Designing an antibody against the chaperone-modulator protein CbpM

The target is CbpM from Providencia: MEQFAPLTIVDFCVHTGLIEDELYEIVGLGIVQPIEMNNQWLFDEQSIIIVKRAVRLYHELEIDWPGIAMAINLLDQNEILRRENEILRLQLGRFID

The starting antibody Fv, numbered sequentially along each chain, is: VH: EVQLLESGGGLVQPGGSLRLSCAASGFTISSINMNWVRQAPGKGLEWVSSINSRRGRIYYADSVKGRFTISRDNSKNTLYLQMNSLRAEDTAVYYCAGLLISEKAGVWGQGTTVTVSS VL: DIQMTQSPSSLSASVGDRVTITCRSSQRIIRRLNWYQQKPGKAPKLLIFVASLLGSGVPSRFRGSGSETDFTLTISGLQPEDSATYYCQQWGLGIQTFGGGTKVEIK

Structure prediction before any mutation:
Amino acid sequence: MEQFAPLTIVDFCVHTGLIEDELYEIVGLGIVQPIEMNNQWLFDEQSIIIVKRAVRLYHELEIDWPGIAMAINLLDQNEILRRENEILRLQLGRFID
Amino acid sequence: EVQLLESGGGLVQPGGSLRLSCAASGFTISSINMNWVRQAPGKGLEWVSSINSRRGRIYYADSVKGRFTISRDNSKNTLYLQMNSLRAEDTAVYYCAGLLISEKAGVWGQGTTVTVSS
Amino acid sequence: DIQMTQSPSSLSASVGDRVTITCRSSQRIIRRLNWYQQKPGKAPKLLIFVASLLGSGVPSRFRGSGSETDFTLTISGLQPEDSATYYCQQWGLGIQTFGGGTKVEIK
């Protein structure tokens, strides 16, 4: 089975469509967590998935990266709440309205 | 080689105007976020203004909002700071600055001095 | 506005000492913090960016750590050339703020 090599900053930007200033910003905002090794940032496959979603939202919403960070956080919280609601409804055996 | 060179500083009376220039070489000025940072004599660093690389969003410190205008001319690879309604507290060395992340390097000019006095 | 409280304002230490400078933000800034070194009459020099990544050509005795609100610059094995003023800087959300600076002197 082939192993996926982590990407450098340059290769990651090519893969995701970011420019380096944007990558700097979204790491600073906590949208993506790099692997820090030998004073370098490396990015795994999970990071590509996370950042491509963020880039898509950035183009669609025409808001700045801090706004995208907030939107991602809210979307993730919403999904957590939906899953918890589904579990609770199954436990109660009826709709909760 | 990556360089920033500020110019346009000088002595000006309160209420006057001055335009600072920052010529970039060795990189494209629109490819990174660009900043003006100032330092009054004997004081610390103070951020003044920035312009973002993509979409060109502009931000100002409250102390200069409404009086200063940041801009860039990509054809001349040059950043500008138009300073109007100058006050004594604007007296400082003005730096232009940016960050080249893949180079892991800050780029700063040598600074240009603005003195506002009667 | 996010305020940056930098401490101490000055310190004096011997060659070989371990020196710690702290910077505290008034709000969560996650990792949006850089450290700069400035010598008299010179432009600032980037030391650390995004809280922990060492700038090009910066000696490994410099280390940045921390996240959220509390950040630390550590110099392990202080050298004579490290005599300077050090600034932290928060960035992001449009507005940027420098700390008040820490002057490091060699005994």

All structures and binding effects here are computed, and none has been tested experimentally.

Do heavy-chain Y59W and light-chain S52Y undermine the starting design, our first running best?

Prediction: Yes, they undermine it. In light-chain CDR-L2, Tyr52 hydrogen-bonds to target Trp41 but only rests against target Glu36, which Ser52 hydrogen-bonded. Light-chain Arg31 also loses its Glu36 salt bridge, so that carboxylate may be short of partners. Heavy-chain Trp59 makes no lasting contact. Both changes are dropped.

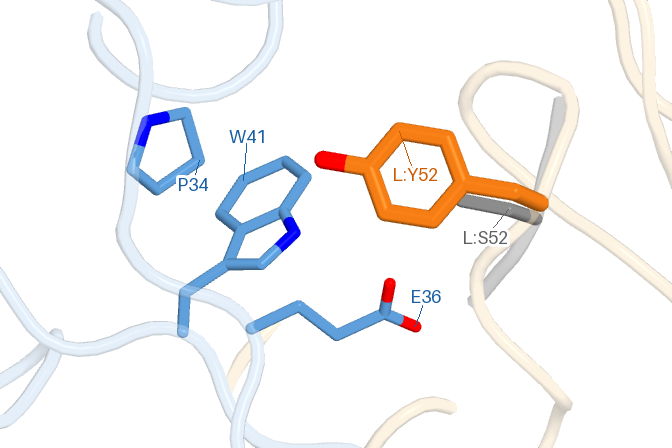
Light-chain S52Y near target Glu36 and Trp41, with the old side chain gray, the new one orange and target residues blue. Throughout, dashed lines are the polar contacts of just the one model drawn; only those that persist from model to model count as bonds in the text.

How should light-chain F49L and L54F compare with the running best?

Prediction: Binding is likely comparable. Framework Leu49 lies against target Tyr24, as Phe49 did. Phe54 adds contact with target Asn39 and keeps the backbone hydrogen bond to it, while light-chain Trp91 loses its Tyr24 hydrogen bond and Glu25 contact. The starting design stays.

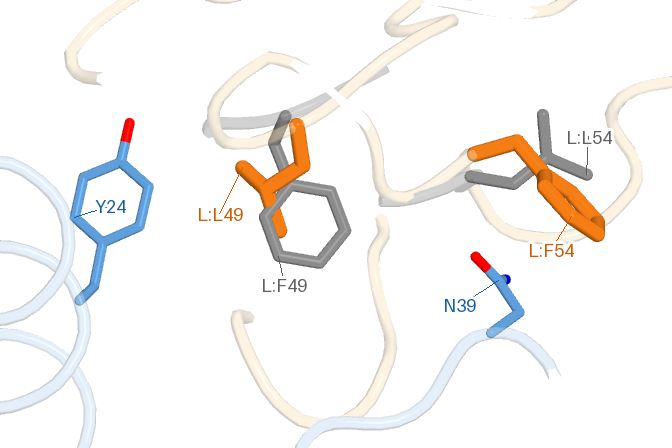
Light-chain F49L and L54F with target Tyr24 and Asn39.

Do light-chain F49H and L53I do anything to binding?

Prediction: Yes, they weaken it. His49 still meets target Tyr24, but where Leu53 spanned target Asn39, Gln40 and Trp41, the beta-branched Ile53 reaches only Trp41. Heavy-chain CDR-H3 also loosens its hold on target Glu20, and new heavy-chain contacts with Tyr58 and Glu62 apparently fail to compensate. Neither change is kept.

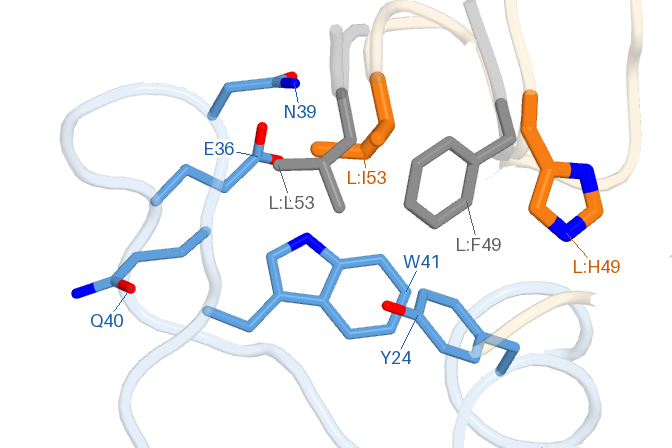
Light-chain F49H and L53I with target Tyr24, Asn39, Gln40 and Trp41.

Are light-chain S52Q and L54I a good idea or a bad one?

Prediction: Neither, as binding holds steady. Gln52 touches target Glu36 without serine's hydrogen bond, so that bond alone seems dispensable. Ile54 keeps the bond to target Asn39, which uses the binder's backbone and needs no particular side chain. The running best stands.

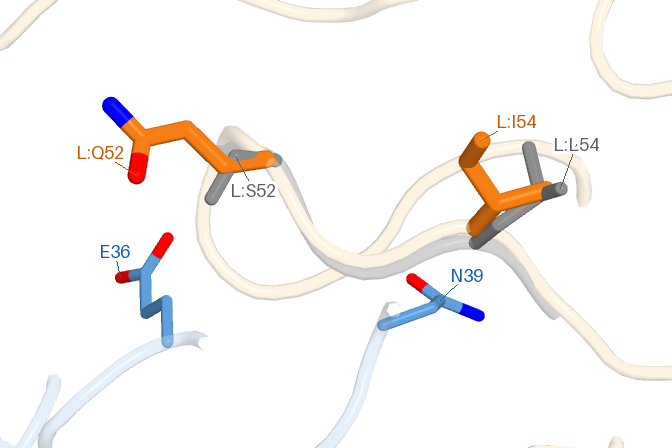
Light-chain S52Q and L54I with target Glu36 and Asn39.

Do light-chain I29M and R32L undercut what the running best does well?

Prediction: Yes, they undercut it. In CDR-L1, the long Arg32 covered target Gly28 and Leu29, whereas the shorter Leu32 reaches only Gly28. Met29 loses isoleucine's faint touch on Gly28, and light-chain Trp91 leaves target Glu25. Thinner packing may explain the result, and the mutant is discarded.

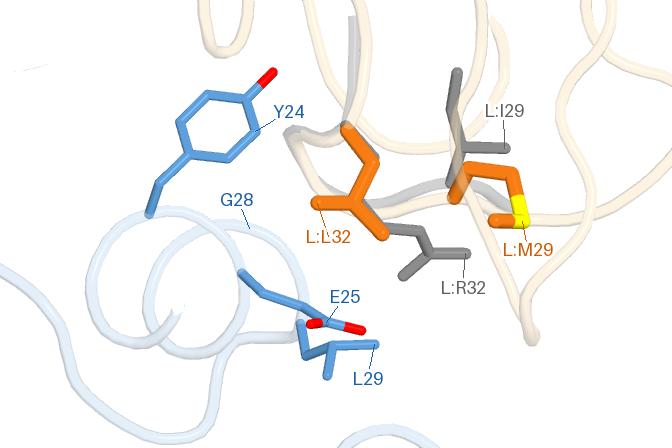
Light-chain I29M and R32L near target Gly28 and Leu29.

What is the expected effect of heavy-chain S31F with light-chain S52N?

Prediction: Binding is likely impaired. Asn52 preserves the hydrogen bond to target Glu36. In CDR-H1, Phe31 grazes target Ile19 and Asp21, where serine grazed only Ile19. These contacts do not explain the decline, and neither change goes forward.

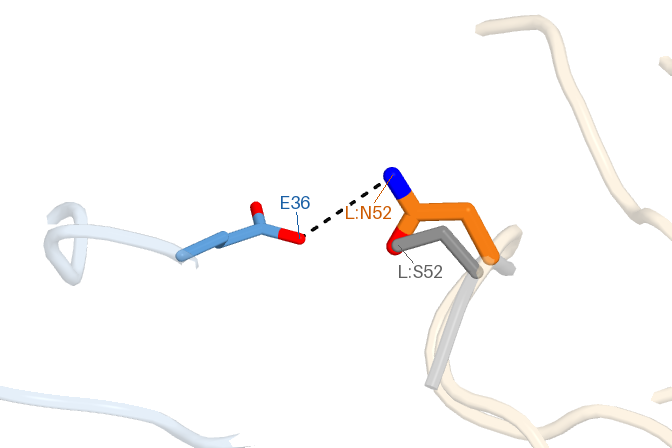
Light-chain S52N beside target Glu36.

Do light-chain I30T and R32K make any difference?

Prediction: Yes, they weaken binding. Lys32 retains arginine's contacts, but Thr30 trades hydrophobic packing on target Leu29 for a hydrogen bond to the Gly28 backbone. Despite some gains elsewhere, light-chain Arg31 and Ser52 both release target Glu36. Those losses may be the cost, and the starting design remains.

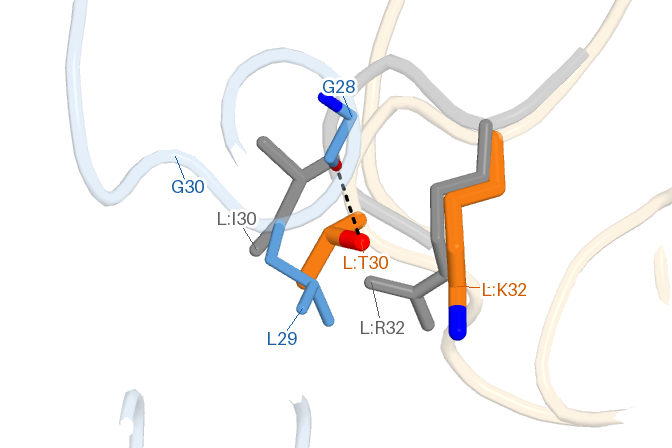
Light-chain I30T and R32K with target Gly28 and Leu29.

Heavy-chain K104R with light-chain L53S: good idea or bad?

Prediction: Good idea, as affinity rises. Ser53 gives up leucine's contacts with target Asn39 and Gln40 but hydrogen-bonds to Glu36 and Trp41, suggesting that a small hydroxyl suits this spot. In CDR-H3, Arg104 keeps lysine's bond to the Asn39 backbone and adds a Glu36 salt bridge. The two replace light-chain Arg31 and Ser52 as partners of Glu36, while heavy-chain Ile101 gains target Ile9, Leu23 and Trp41. The credit cannot be divided, and this mutant becomes the running best.

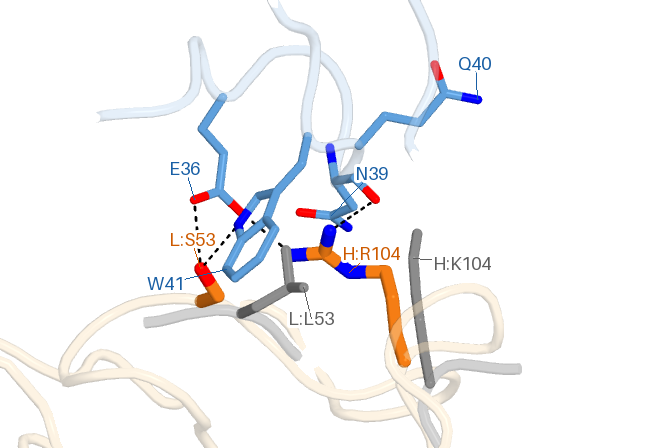
Heavy-chain K104R and light-chain L53S with target Glu36, Asn39 and Trp41.

Do heavy-chain I101P and S102N undermine the running best?

Prediction: Yes, they set it back. Ile101 nestled among target Ile9, Glu20, Leu23, Tyr24 and Trp41, but compact Pro101 meets only Glu20 and Tyr24. Asn102 loses serine's side-chain and backbone hydrogen bonds to Glu20. Both losses plausibly matter, and the pair is dropped.

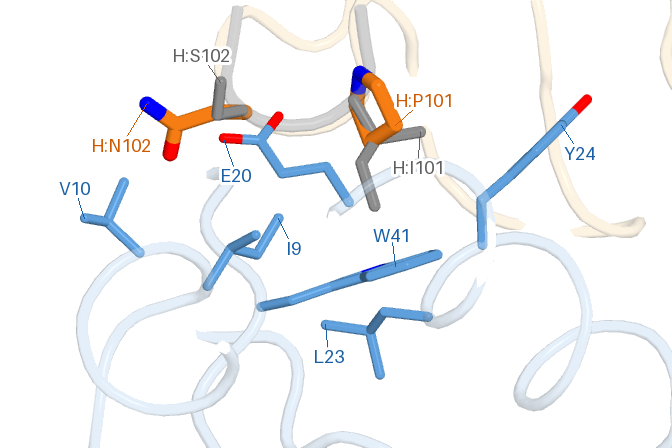
Heavy-chain I101P and S102N near target Ile9, Glu20, Leu23, Tyr24 and Trp41.

How should heavy-chain I101H and S102A fare against the running best?

Prediction: Binding is likely much impaired. Polar His101 hydrogen-bonds to target Asp21 and still touches Tyr24, but abandons Ile9, Glu20, Leu23 and Trp41. Ala102, lacking a hydroxyl, holds Glu20 only through its backbone. One new polar bond seems poor compensation for vacating a largely hydrophobic pocket. Neither change is kept.

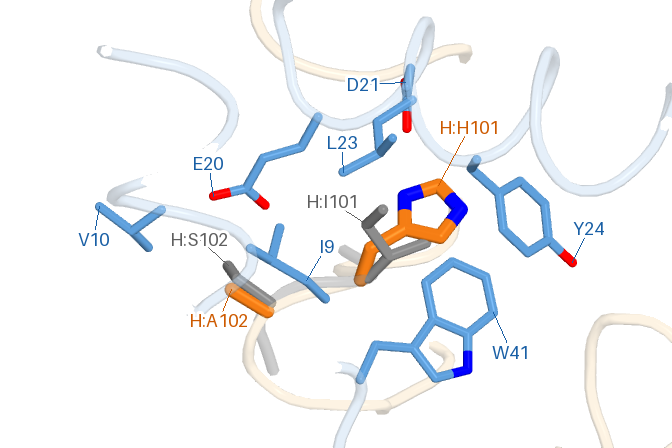
Heavy-chain I101H and S102A near target Glu20, Asp21 and Tyr24.

Do heavy-chain N33T and I101L affect binding at all?

Prediction: Yes, they strengthen it. In CDR-H1, Asn33 merely leaned on target Asp21 in the running best, whereas Thr33 hydrogen-bonds to it through both hydroxyl and backbone. Leu101 keeps isoleucine's pocket contacts. The gain could come from the new bonds, a better pocket fit or both. This mutant is the new running best.

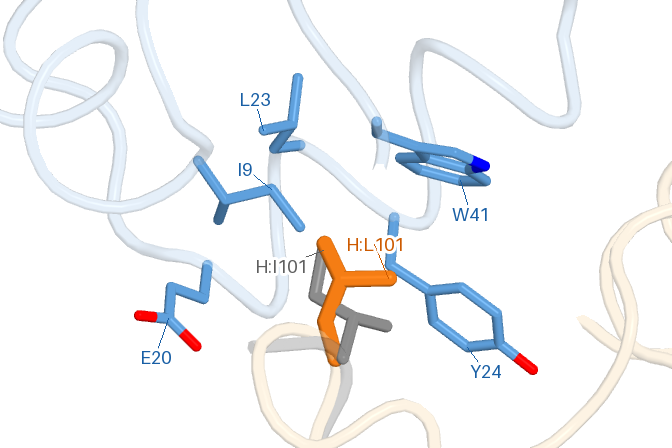
Heavy-chain I101L among target Ile9, Glu20, Leu23, Tyr24 and Trp41.

Are heavy-chain R55G and A105M good or bad for binding?

Prediction: Neither, as affinity stays level. Gly55 in CDR-H2 forfeits arginine's hydrogen bond and packing with target Tyr58, and Met105, like alanine, makes no stable contact. New backbone bonds from heavy-chain Ser31 and Ser53 to target Asp21 may offset the loss. The running best is unchanged.

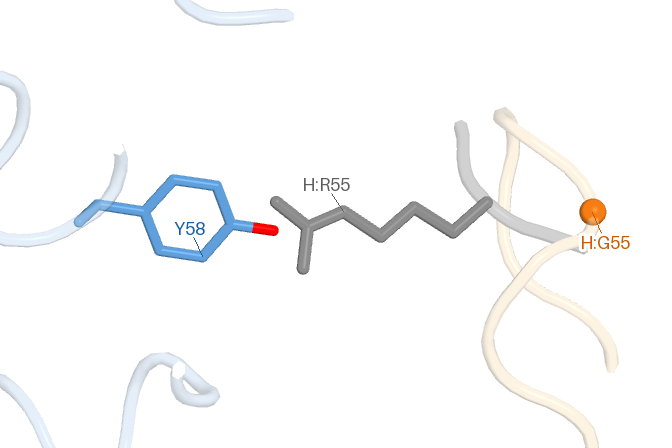
Heavy-chain R55G beside target Tyr58.

Do heavy-chain S102Q and light-chain V50A erode the running best's strengths?

Prediction: No, the mutant keeps pace. Gln102 retains only the backbone bond to target Glu20, and Ala50 keeps target Trp41 but loses Tyr24 and Val27. Heavy-chain Glu103 also comes near the like-charged Glu20. Light-chain Arg31 gains target Val27 and Gln33, perhaps balancing this. The changes are not adopted.

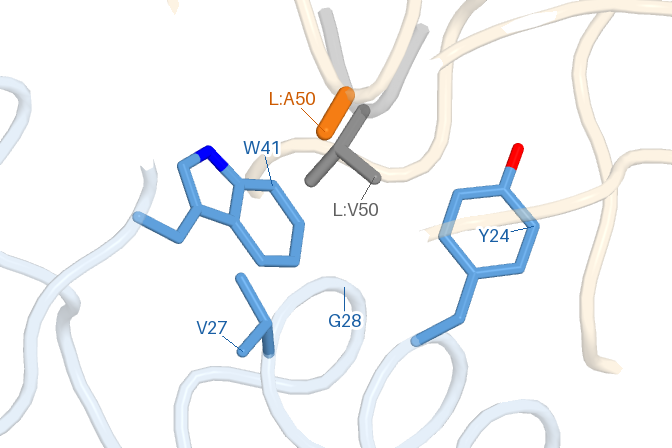
Light-chain V50A with target Tyr24, Val27 and Trp41.

What binding is expected with light-chain F49L and L93T?

Prediction: It likely matches the running best. Leu49 takes over phenylalanine's contact with target Trp41. In CDR-L3, Thr93 loses leucine's contacts with target Glu25, Asp64 and Pro66, while light-chain Trp91 regains its Tyr24 hydrogen bond. The lost contacts may be peripheral. The running best stays.

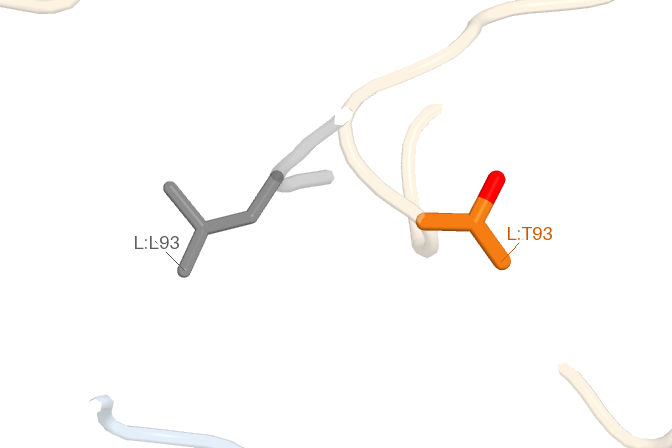
Light-chain L93T, with the old binder overlaid on the new pose and no target residue near enough to draw.

Do heavy-chain S53K and light-chain G92L change binding?

Prediction: Yes, they weaken it. Heavy-chain Ser53 hydrogen-bonded to target Asp21, but lysine lies against target Ile19 and forms no salt bridge, suggesting that fit matters more than charge here. Leu92 loses glycine's slight contact with target Glu25. Both are dropped.

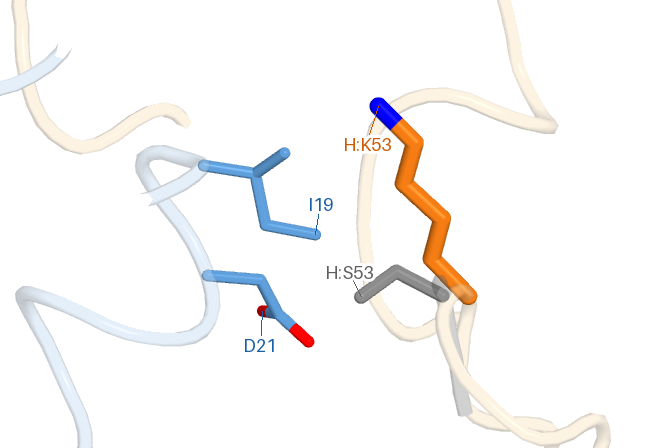
Heavy-chain S53K with target Ile19 and Asp21.

Light-chain I30G with S53L: good idea or bad?

Prediction: Bad idea, as binding drops sharply. Gly30 has no side chain to cover target Leu29, and light-chain Arg31 slips off Gly28. The restored Leu53 touches target Asn39 and Trp41 but cannot make serine's hydrogen bonds to Glu36 and Trp41. Weakening two separate anchors probably explains the large fall. The mutant is discarded.

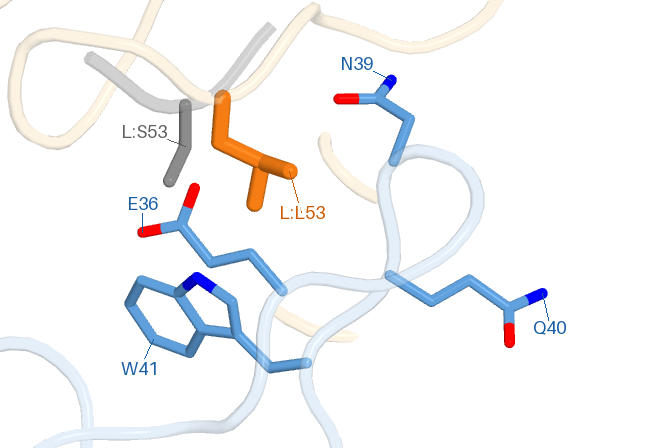
Light-chain S53L with target Glu36, Asn39 and Trp41.

Which design comes out best overall?

It carries heavy-chain N33T, I101L and K104R with light-chain L53S, and is predicted to bind far better than the start: VH: EVQLLESGGGLVQPGGSLRLSCAASGFTISSITMNWVRQAPGKGLEWVSSINSRRGRIYYADSVKGRFTISRDNSKNTLYLQMNSLRAEDTAVYYCAGLLLSERAGVWGQGTTVTVSS VL: DIQMTQSPSSLSASVGDRVTITCRSSQRIIRRLNWYQQKPGKAPKLLIFVASSLGSGVPSRFRGSGSETDFTLTISGLQPEDSATYYCQQWGLGIQTFGGGTKVEIK

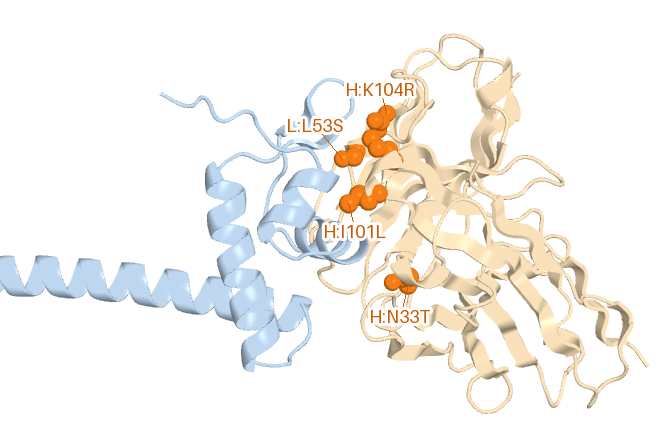
The final complex, with the target pale blue, the binder pale orange and changed side chains as orange spheres.

What does this target want from a binder?

The predictions favor leucine or isoleucine at heavy-chain 101, filling the pocket around target Ile9, Leu23, Tyr24 and Trp41. They also favor small hydroxyl side chains facing the target's acids: heavy-chain Thr33 and Ser53 at Asp21, and light-chain Ser53 at Glu36 and Trp41. Heavy-chain Arg104 suits target Asn39, although its Glu36 salt bridge is absent from the final model. Target Gly28 and Leu29 appear to want nonpolar cover from light-chain Ile30 and the long stem of Arg32.

Light-chain 50, 54 and 93 and heavy-chain 55 look more forgiving. Since changes always come in pairs, these preferences are inferences, but the predictions argue against proline or histidine at heavy-chain 101, lysine at heavy-chain 53, glycine or threonine at light-chain 30, and a bulky hydrophobic residue at light-chain 53.